Side-chain swaps in a minibinder against a Gcp-like protein

The target is a Gcp-like domain-containing protein from Verrucomicrobiota.

Target sequence: MQKTLVIDSSLGTTQVGLGFGMEGDCLTSETPTLESLFQLIDSLLQTHALSLDRLGAIVYCEGPGSTLGIRIACMAIRTWKMLFPTLKIYSYRNLECAWEAMGQPNATLYSPHNQNTLNRLQKIDGRFAWSVIEKATLAVNDSAYFVGPRNDLFSQYCPYSLQALMPFLQDSLMTEKQLCDIDAFVPLLS

Starting binder sequence: MNKALYAPLKKFRDKVRDAFEKGDLSLETLDNLYDELVDIYRDAKKDGVSEDEIFDIFDEVFDQ

Structure prediction before any mutation:
């Protein structure tokens, strides 16, 4: 069974995981993605006596979130896909995975978008719906959860750790990417 | 100015392709390639190229 490398640089830290199915070993760094990404990957691969050419897939978080962190990861993944053309590349979105892991069917998840706006994720009629909303018009209810640092707008928070989220990365949450499609997700403006 | 970034990125892409063709895919080779990519990024930033433009040129070169 070939291994899957997971990269999530979307929400303030660089997290990498190496999985055997739904279980995996994860490393995290607060150092910016440009400096830390390959060091974390190298450490995981060496610990498991693996090389990139033995991976079956790379899964990356396409966001939304830190555009710099996500796009650094995309640059590296595009380079590695060219080196290892048989690699399968998949992406997922951070709040969709968090939503599944939280197990609250009526939850609305929020994350930072910019200074005045938030990303919002809802599941409506069995499908995820993304939007960008203004903080000034936010109406928070008891089903609203924030992914990020504590703030005055929210009373409920959803933790975000790749170690906890990897078991919930199911085929239904992932999108296969060709080389030209490896990029960051930017939600539609409402 | 922005066209100046095309040459180093095309050379980098060609190094990646050469490493694949030669089968030189060790972790040391991957580390060296990543470090070169980082150096290209940092040099472009020093020259005043925006992050968005660096990524756009990279994507264009690697899509070719």
């Amino acid at each position: 069974m070939q291994k899957t490398l997971v990269i999530d640089s979307s929400l303030g830290t660089t997290q990498v995981g190496l999985g055997f199915g739904m279980e995996g070993d994860c490393l995290t760094s607060e150092t910016p993605t440009l400096e830390s990404l390959f060091q974390l990957i190298d450490s995981l691969l060496q610990t498991h006596a693996l090389s990139l050419d033995r991976l079956g897939a790379i899964v990356y978080c396409e966001g939304p979130g830190s555009t710099l962190g996500i796009r650094i990861a995309c640059m590296a993944i595009r380079t590695w896909k060219m080196l290892f053309p048989t690699l399968k590349i998949y992406s997922y979105r951070n709040l969709e995975c968090a939503w599944e892991a939280m197990g609250q069917p009526n939850a609305t998840l929020y994350s930072p978008h910019n200074q005045n706006t938030l990303n919002r994720l809802q599941k409506i009629d069995g499908r995820f719906a993304w939007s960008v909303i203004e903080k000034a018009t936010l109406a928070v209810n008891d089903s609203a959860y924030f992914v990020g640092p504590r703030n005055d707008l929210f009373s409920q928070y959803c933790p975000y750790s790749l170690q906890a989220l990897m078991p919930f990365l199911q085929d239904s949450l992932m999108t296969e990417k060709q080389l030209c499609d490896i990029d960051a997700f930017v939600p539609l403006l409402s | 100015m922005n066209k100046a970034l095309y040459a180093p990125l095309k050379k980098f892409r060609d190094k990646v392709r050469d490493a694949f063709e030669k089968g030189d895919l060790s972790l040391e080779t991957l580390d060296n390639l990543y470090d070169e990519l980082v150096d290209i990024y940092r040099d472009a930033k020093k020259d005043g190229v925006s992050e968005d433009e660096i990524f756009d040129i990279f994507d264009e070169v690697f899509d070719q």

Every structure and binding outcome here comes from prediction, and none has been measured.

Round 1 makes the swap Tyr34Met in the binder's second helix. The tyrosine rests against the target's Phe38 and Ala76 and hydrogen bonds to the backbone of target Leu34. The variant ranks far worse than the starting design, which remains the baseline, the design to beat. No reliable complex emerges, so the reason has to be inferred: methionine keeps some greasy surface, but has neither the rigid ring nor the hydroxyl that reaches the target's backbone.

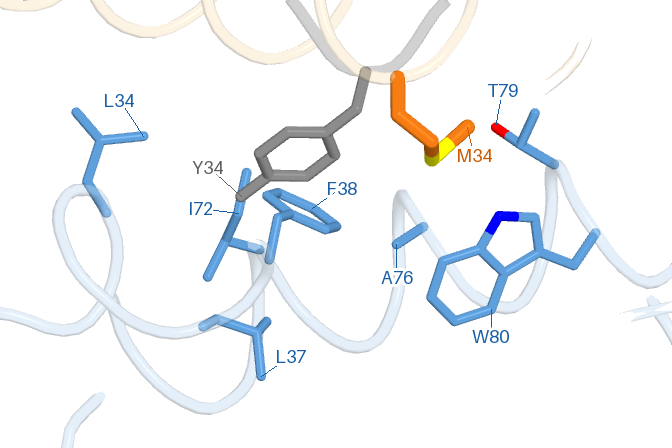
Tyr34Met near target Leu34, Phe38 and Ala76, with the old side chain in gray, the new one in orange and target residues in blue. Here and below, any dashes link polar atoms that lie close in one sampled model; the text goes by what most predictions agree on, which may be fewer bonds.

Round 2 pairs Asp59Gln with Asp63Phe in the binder's third helix. Both aspartates form salt bridges with target Arg78. Binder Asp63 also touches target Cys180, while binder Asp59 sits near the like-charged target Asp183. Predicted binding is far weaker, and the pair is dropped. The binder can no longer be placed with confidence. Losing the negative charges around Arg78 is a plausible cause, though this round cannot divide the blame.

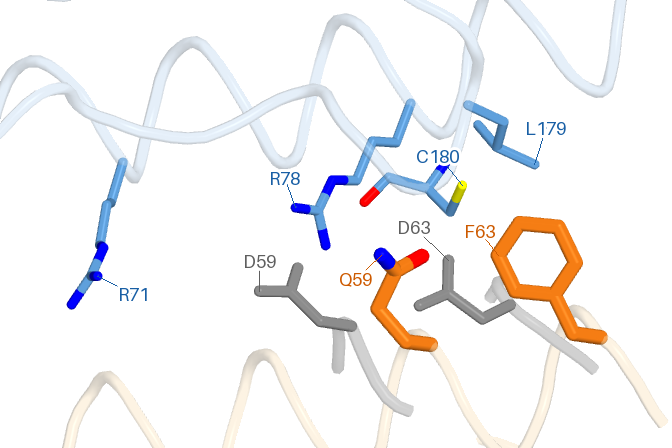
Asp59Gln and Asp63Phe, with target Arg71, Arg78, Leu179 and Cys180.

Round 3 moves to the binder's first helix with Val16Pro. The valine lies against target Thr79 and Leu83. This swap is predicted to be very harmful, and the baseline stands. The modelled docking is too uncertain to read contacts from. Proline lacks the backbone hydrogen that helps hold a helix together, so it may distort this whole stretch of the binding face.

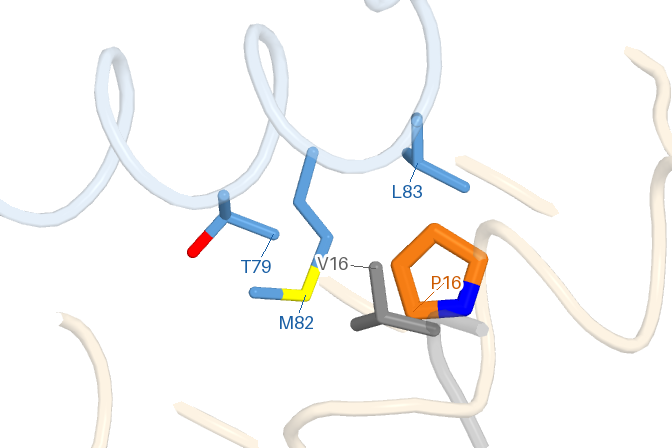
Val16Pro laid onto the earlier design's pose, beside target Thr79, Met82 and Leu83.

Round 4 tries Asp63Phe alone, replacing the binder aspartate that pairs with target Arg78 and touches target Cys180. The design ranks far lower and is set aside, again without a trustworthy bound structure. This swap is enough to produce a drop like that of round 2, which leaves the effect of Asp59Gln unknown. A bulky, uncharged ring is probably a poor substitute for a carboxylate facing an arginine.

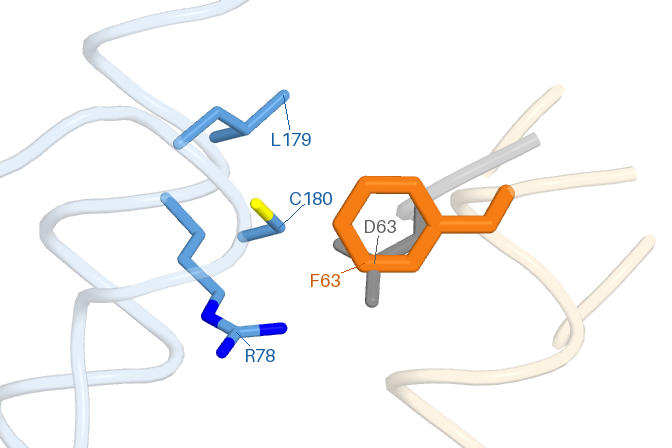
Asp63Phe, with target Arg78, Leu179 and Cys180.

In round 5, Val16Ile adds a carbon to the binder side chain that meets target Thr79 and Leu83. It ranks worse, so valine stays. The isoleucine keeps those partners and reaches target Met82 too, so the contacts alone do not explain the loss. One possibility is that the spot is already snug and extra bulk disturbs the fit.

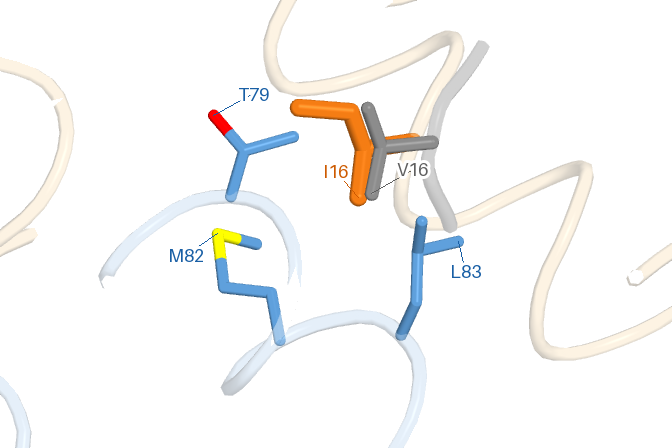
Val16Ile next to target Thr79, Met82 and Leu83.

Round 6 combines Leu30Met and Tyr34Asp in the binder's second helix. The leucine sits among target Phe38, Leu52 and Phe84, and the tyrosine links target Phe38 and Ala76 with the Leu34 backbone. The combination ranks far worse and is discarded. There is no dependable model of the complex. Putting a short, charged aspartate against a hydrophobic patch is likely costly, since charges resist giving up their water, but the methionine may contribute as well.

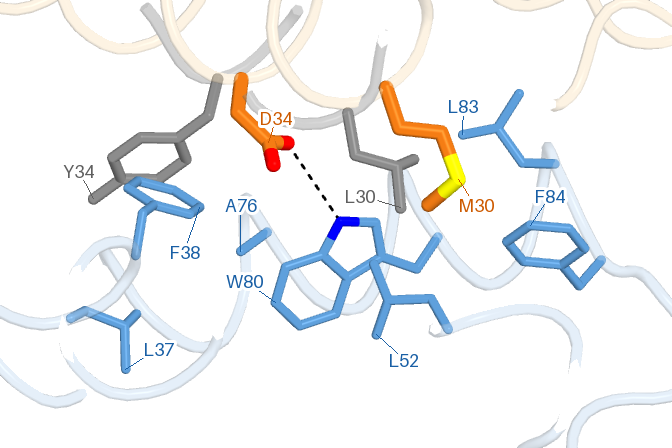
Leu30Met and Tyr34Asp among target Phe38, Leu52, Ala76, Trp80 and Phe84.

Round 7 tests Phe62Gln near the end of the binder's third helix, where the ring leans on target Met82. Predicted binding is much weaker, and phenylalanine is retained. The prediction settles on no convincing arrangement of the two proteins. Aromatic rings pair well with methionine, and polar glutamine presumably cannot cover that surface in the same way.

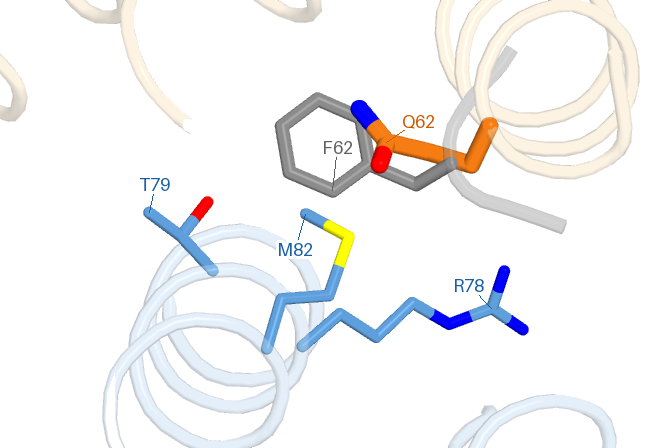
Phe62Gln, with target Arg78, Thr79 and Met82.

Round 8 brings Leu27Gln and Asp31Arg to the binder's second helix. The leucine only grazes target Phe38, Asp42, Leu45, Gln46 and Leu50, and the aspartate lies against target Phe38. This design ranks far better, and both swaps enter the baseline. Binder Gln27 hydrogen bonds to target Asp42 and to the backbone of target Leu52, and touches target Ser51. Binder Arg31 keeps the Phe38 contact and adds a salt bridge to Asp42. The likely gain is that an acidic target residue now has polar partners, with a nearby negative charge turned positive. The credit belongs to the pair.

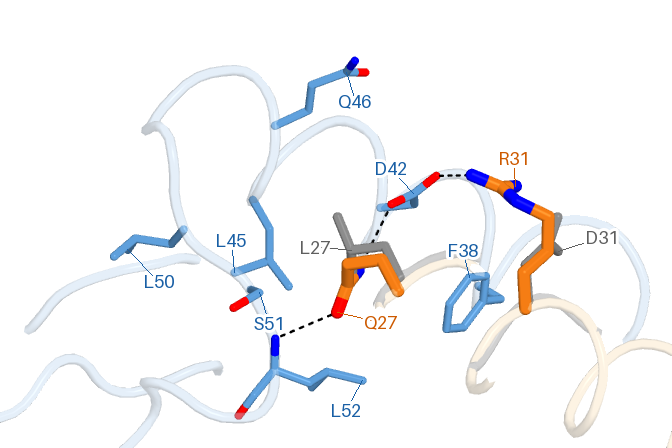
Leu27Gln and Asp31Arg, with target Phe38, Asp42, Ser51 and Leu52.

Round 9 makes Glu51Leu early in the binder's third helix, where the glutamate touches target Leu68. The result ranks far below the new baseline and is not kept. Leucine contacts target Thr67 as well as Leu68, and the second helix gains some packing. However, binder Phe55 loses target Leu68 and Ile72, and binder Asp56 loses its salt bridge to target Arg71. A locally sensible hydrophobic match seems to unseat the neighboring part of the third helix.

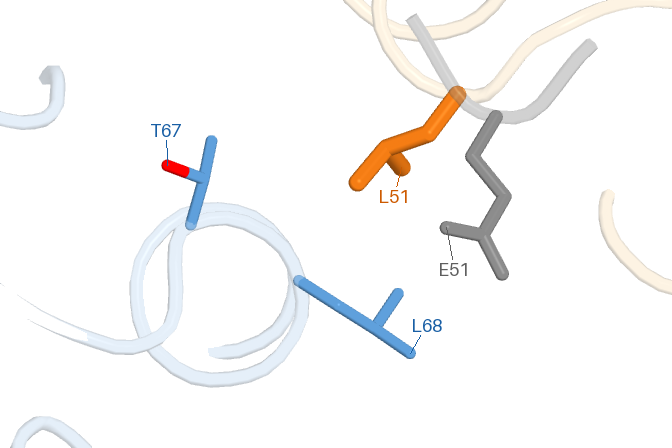
Glu51Leu beside target Thr67 and Leu68.

Round 10 is Tyr34Phe, which removes only the hydroxyl joining this binder residue to the backbone of target Leu34. The swap is predicted to be very harmful, so tyrosine stays. The ring still meets target Phe38 and Ala76, but the hydrogen bond is gone. Binder Gln27 also loses its hold on target Ser51 and Leu52, although binder Tyr41 picks up target Leu68. Taken with the methionine and aspartate variants, this suggests that the position needs a hydroxyl held at just this reach.

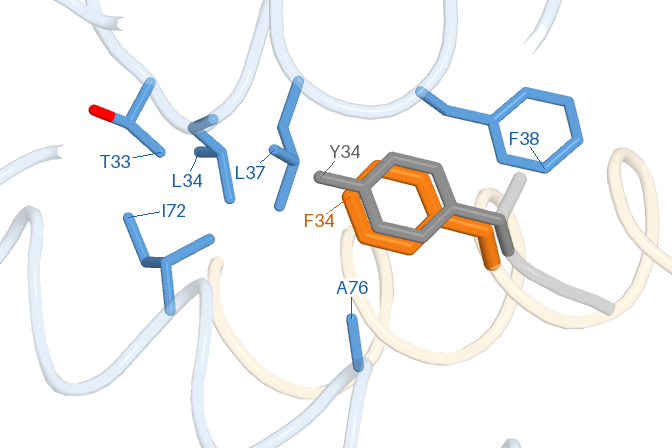
Tyr34Phe, with target Leu34, Leu37, Phe38 and Ala76.

Round 11 puts Phe20Arg into the binder's first helix, replacing a ring that rests on target Leu83 and Pro85. Predicted binding is stronger, and Arg20 joins the baseline. Arginine touches the same residues, while Leu25 in the binder's loop slips away from target Leu83, so the contacts offer no clear explanation. Perhaps this spot suits a side chain that packs with its carbon stem and leaves a charged tip in water.

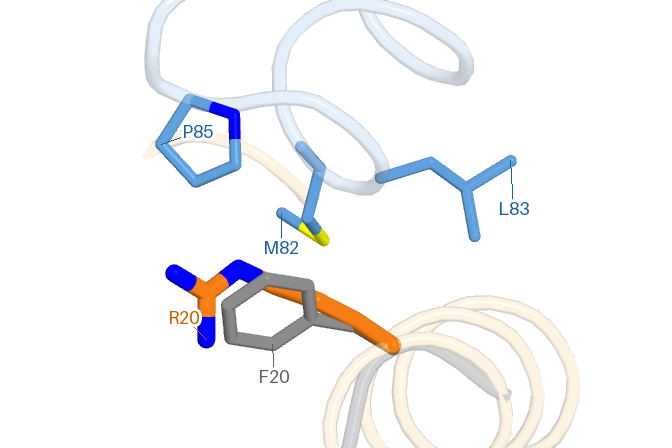
Phe20Arg near target Met82, Leu83 and Pro85.

Round 12 couples Gln27Leu in the binder's second helix with Phe58Ile in its third. The glutamine hydrogen bonds to target Asp42 and the Leu52 backbone, and the phenylalanine covers target Met75 and Arg78. The variant ranks lower, and neither swap is carried on. The leucine trades those hydrogen bonds for contact with target Leu45 and Gln46, while the isoleucine reaches only Met75. Other contacts shuffle, with target Arg71 losing binder Asp59 and gaining binder Asp52. Either the missing hydrogen bonds or the smaller side chain at 58 could be responsible.

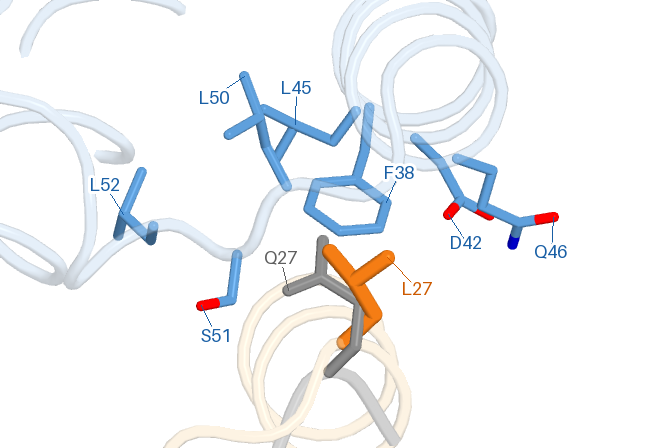
Gln27Leu, with target Asp42, Leu45, Gln46, Ser51 and Leu52.

Round 13 tries Leu37Tyr, at a second-helix position on the binder that faces target Met75. Predicted binding is weaker, leaving the baseline as it is. Tyrosine still touches Met75 and some packing appears elsewhere, but binder Phe12, Arg17 and Leu33 lose target Thr79, Met82 and Leu83, respectively. The larger ring may act as a wedge that lifts its neighbors off the target.

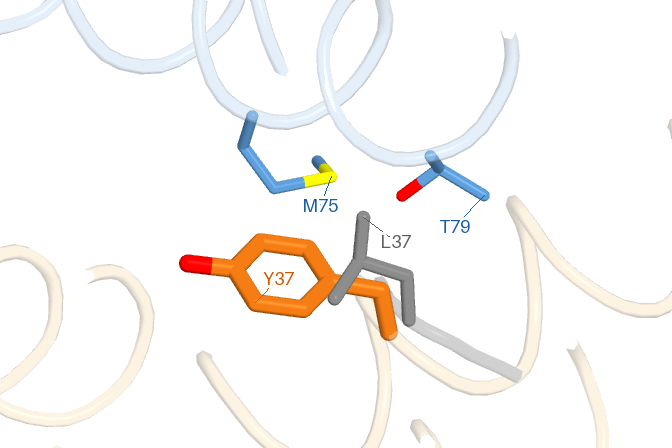
Leu37Tyr beside target Met75 and Thr79.

Round 14 shortens a side chain in the binder's second helix with Leu30Val. The leucine nestles among target Phe38, Leu52 and Phe84. The design ranks higher and becomes the baseline. Valine keeps those partners and adds target Trp80. Binder Leu25 regains target Leu83, while binder Val16 loses target Thr79. That a smaller residue finds a new neighbor suggests it lets the binder settle closer to this aromatic patch.

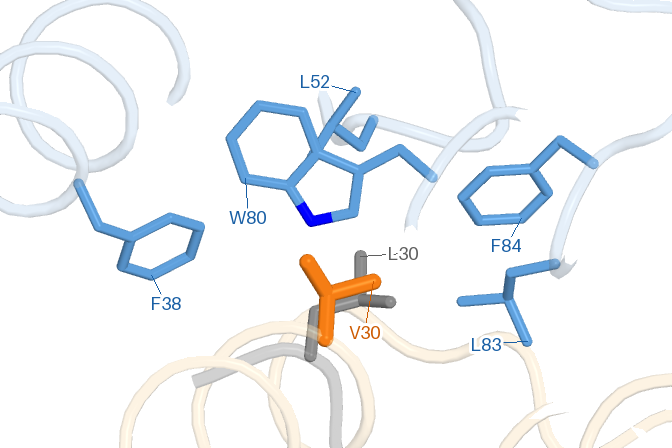
Leu30Val among target Phe38, Leu52, Trp80, Leu83 and Phe84.

In round 15, Arg17Val replaces an arginine in the binder's first helix that lies along target Met82. The swap is predicted to be harmless but brings no real gain, so it is not adopted. Valine touches Met82 too, which implies that this contact depends on carbon surface more than on charge.

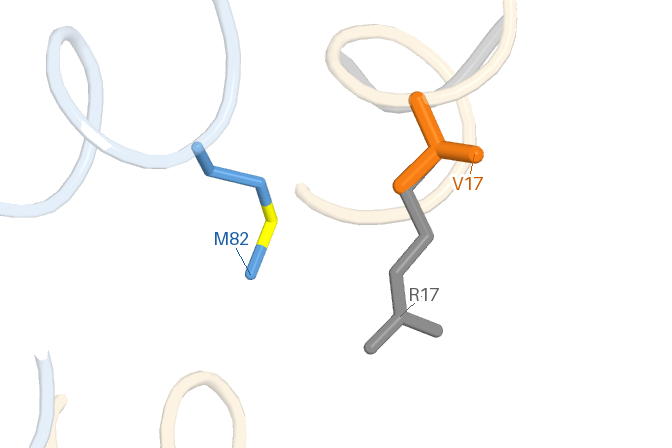
Arg17Val next to target Met82.

Round 16 makes Val38Ile and Arg42Lys in the binder's second helix. The valine touches target Leu34, and the arginine forms a salt bridge with target Glu35. The pair ranks about level with the baseline, which is retained. Isoleucine and lysine take over the same roles, and the lysine also reaches Leu34, but binder Tyr34 loses its hydrogen bond to the target backbone. The added packing may offset that loss, or the bond alone may not account for round 10.

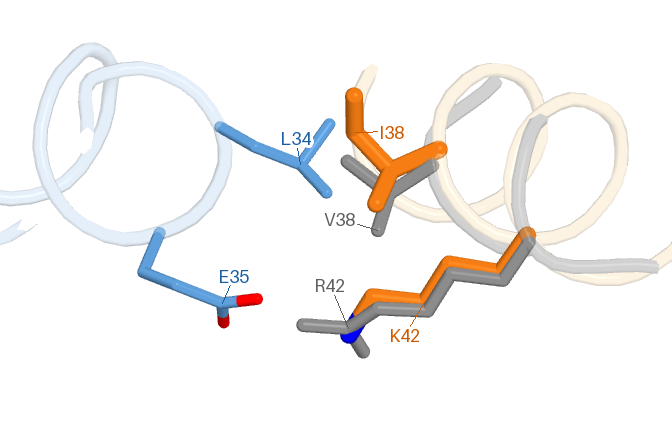
Val38Ile and Arg42Lys, with target Leu34 and Glu35.

Round 17 tests Phe12Tyr, adding a hydroxyl to a ring in the binder's first helix that sits on target Thr79. Predicted binding is essentially unchanged, and phenylalanine stays. The tyrosine keeps the contact, and binder Val16 touches Thr79 again. The ring appears to do the work, with the hydroxyl merely tolerated.

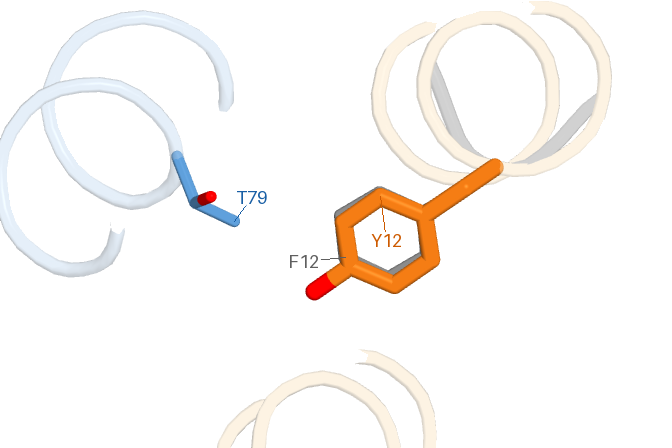
Phe12Tyr beside target Thr79.

The best design overall is the one from round 14, carrying Phe20Arg, Leu27Gln, Leu30Val and Asp31Arg. It ranks far better than the start, and its interface is predicted with confidence. In that model, binder Arg20 also hydrogen bonds to the backbone of target Met82.

Final binder sequence: MNKALYAPLKKFRDKVRDAREKGDLSQETVRNLYDELVDIYRDAKKDGVSEDEIFDIFDEVFDQ

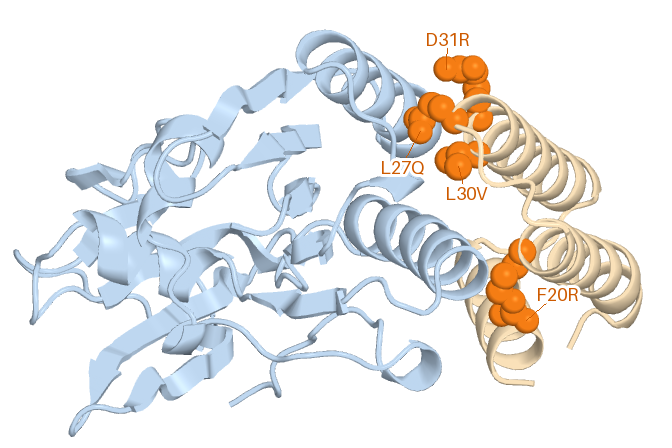
The whole final complex, with the target in pale blue, the binder in pale orange and the side chains that differ from the start as orange spheres.

Against this target, the predictions favor a closely fitted hydrophobic center bordered by matched polar groups. On the binder, that center includes tyrosine at 34, with both ring and hydroxyl, and compact side chains at 16, 30 and 37. Valine, valine and leucine do best there among those tried, facing target Leu83, Phe38 and Met75 respectively. Phenylalanine is favored at binder position 62, against target Met82.

Around that center, the predictions favor binder Gln27 and Arg31 together opposite target Asp42, an aspartate at binder position 63 for target Arg78, and arginine at binder position 20. Binder positions 12, 17, 38 and 42 accept the alternatives tried, which preserve their own contacts. The changes to avoid on the binder, by these predictions, are proline at 16, extra bulk at 16 or 37, replacing Tyr34, a polar stand-in for Phe62, and hydrophobic residues in place of Glu51 or Asp63.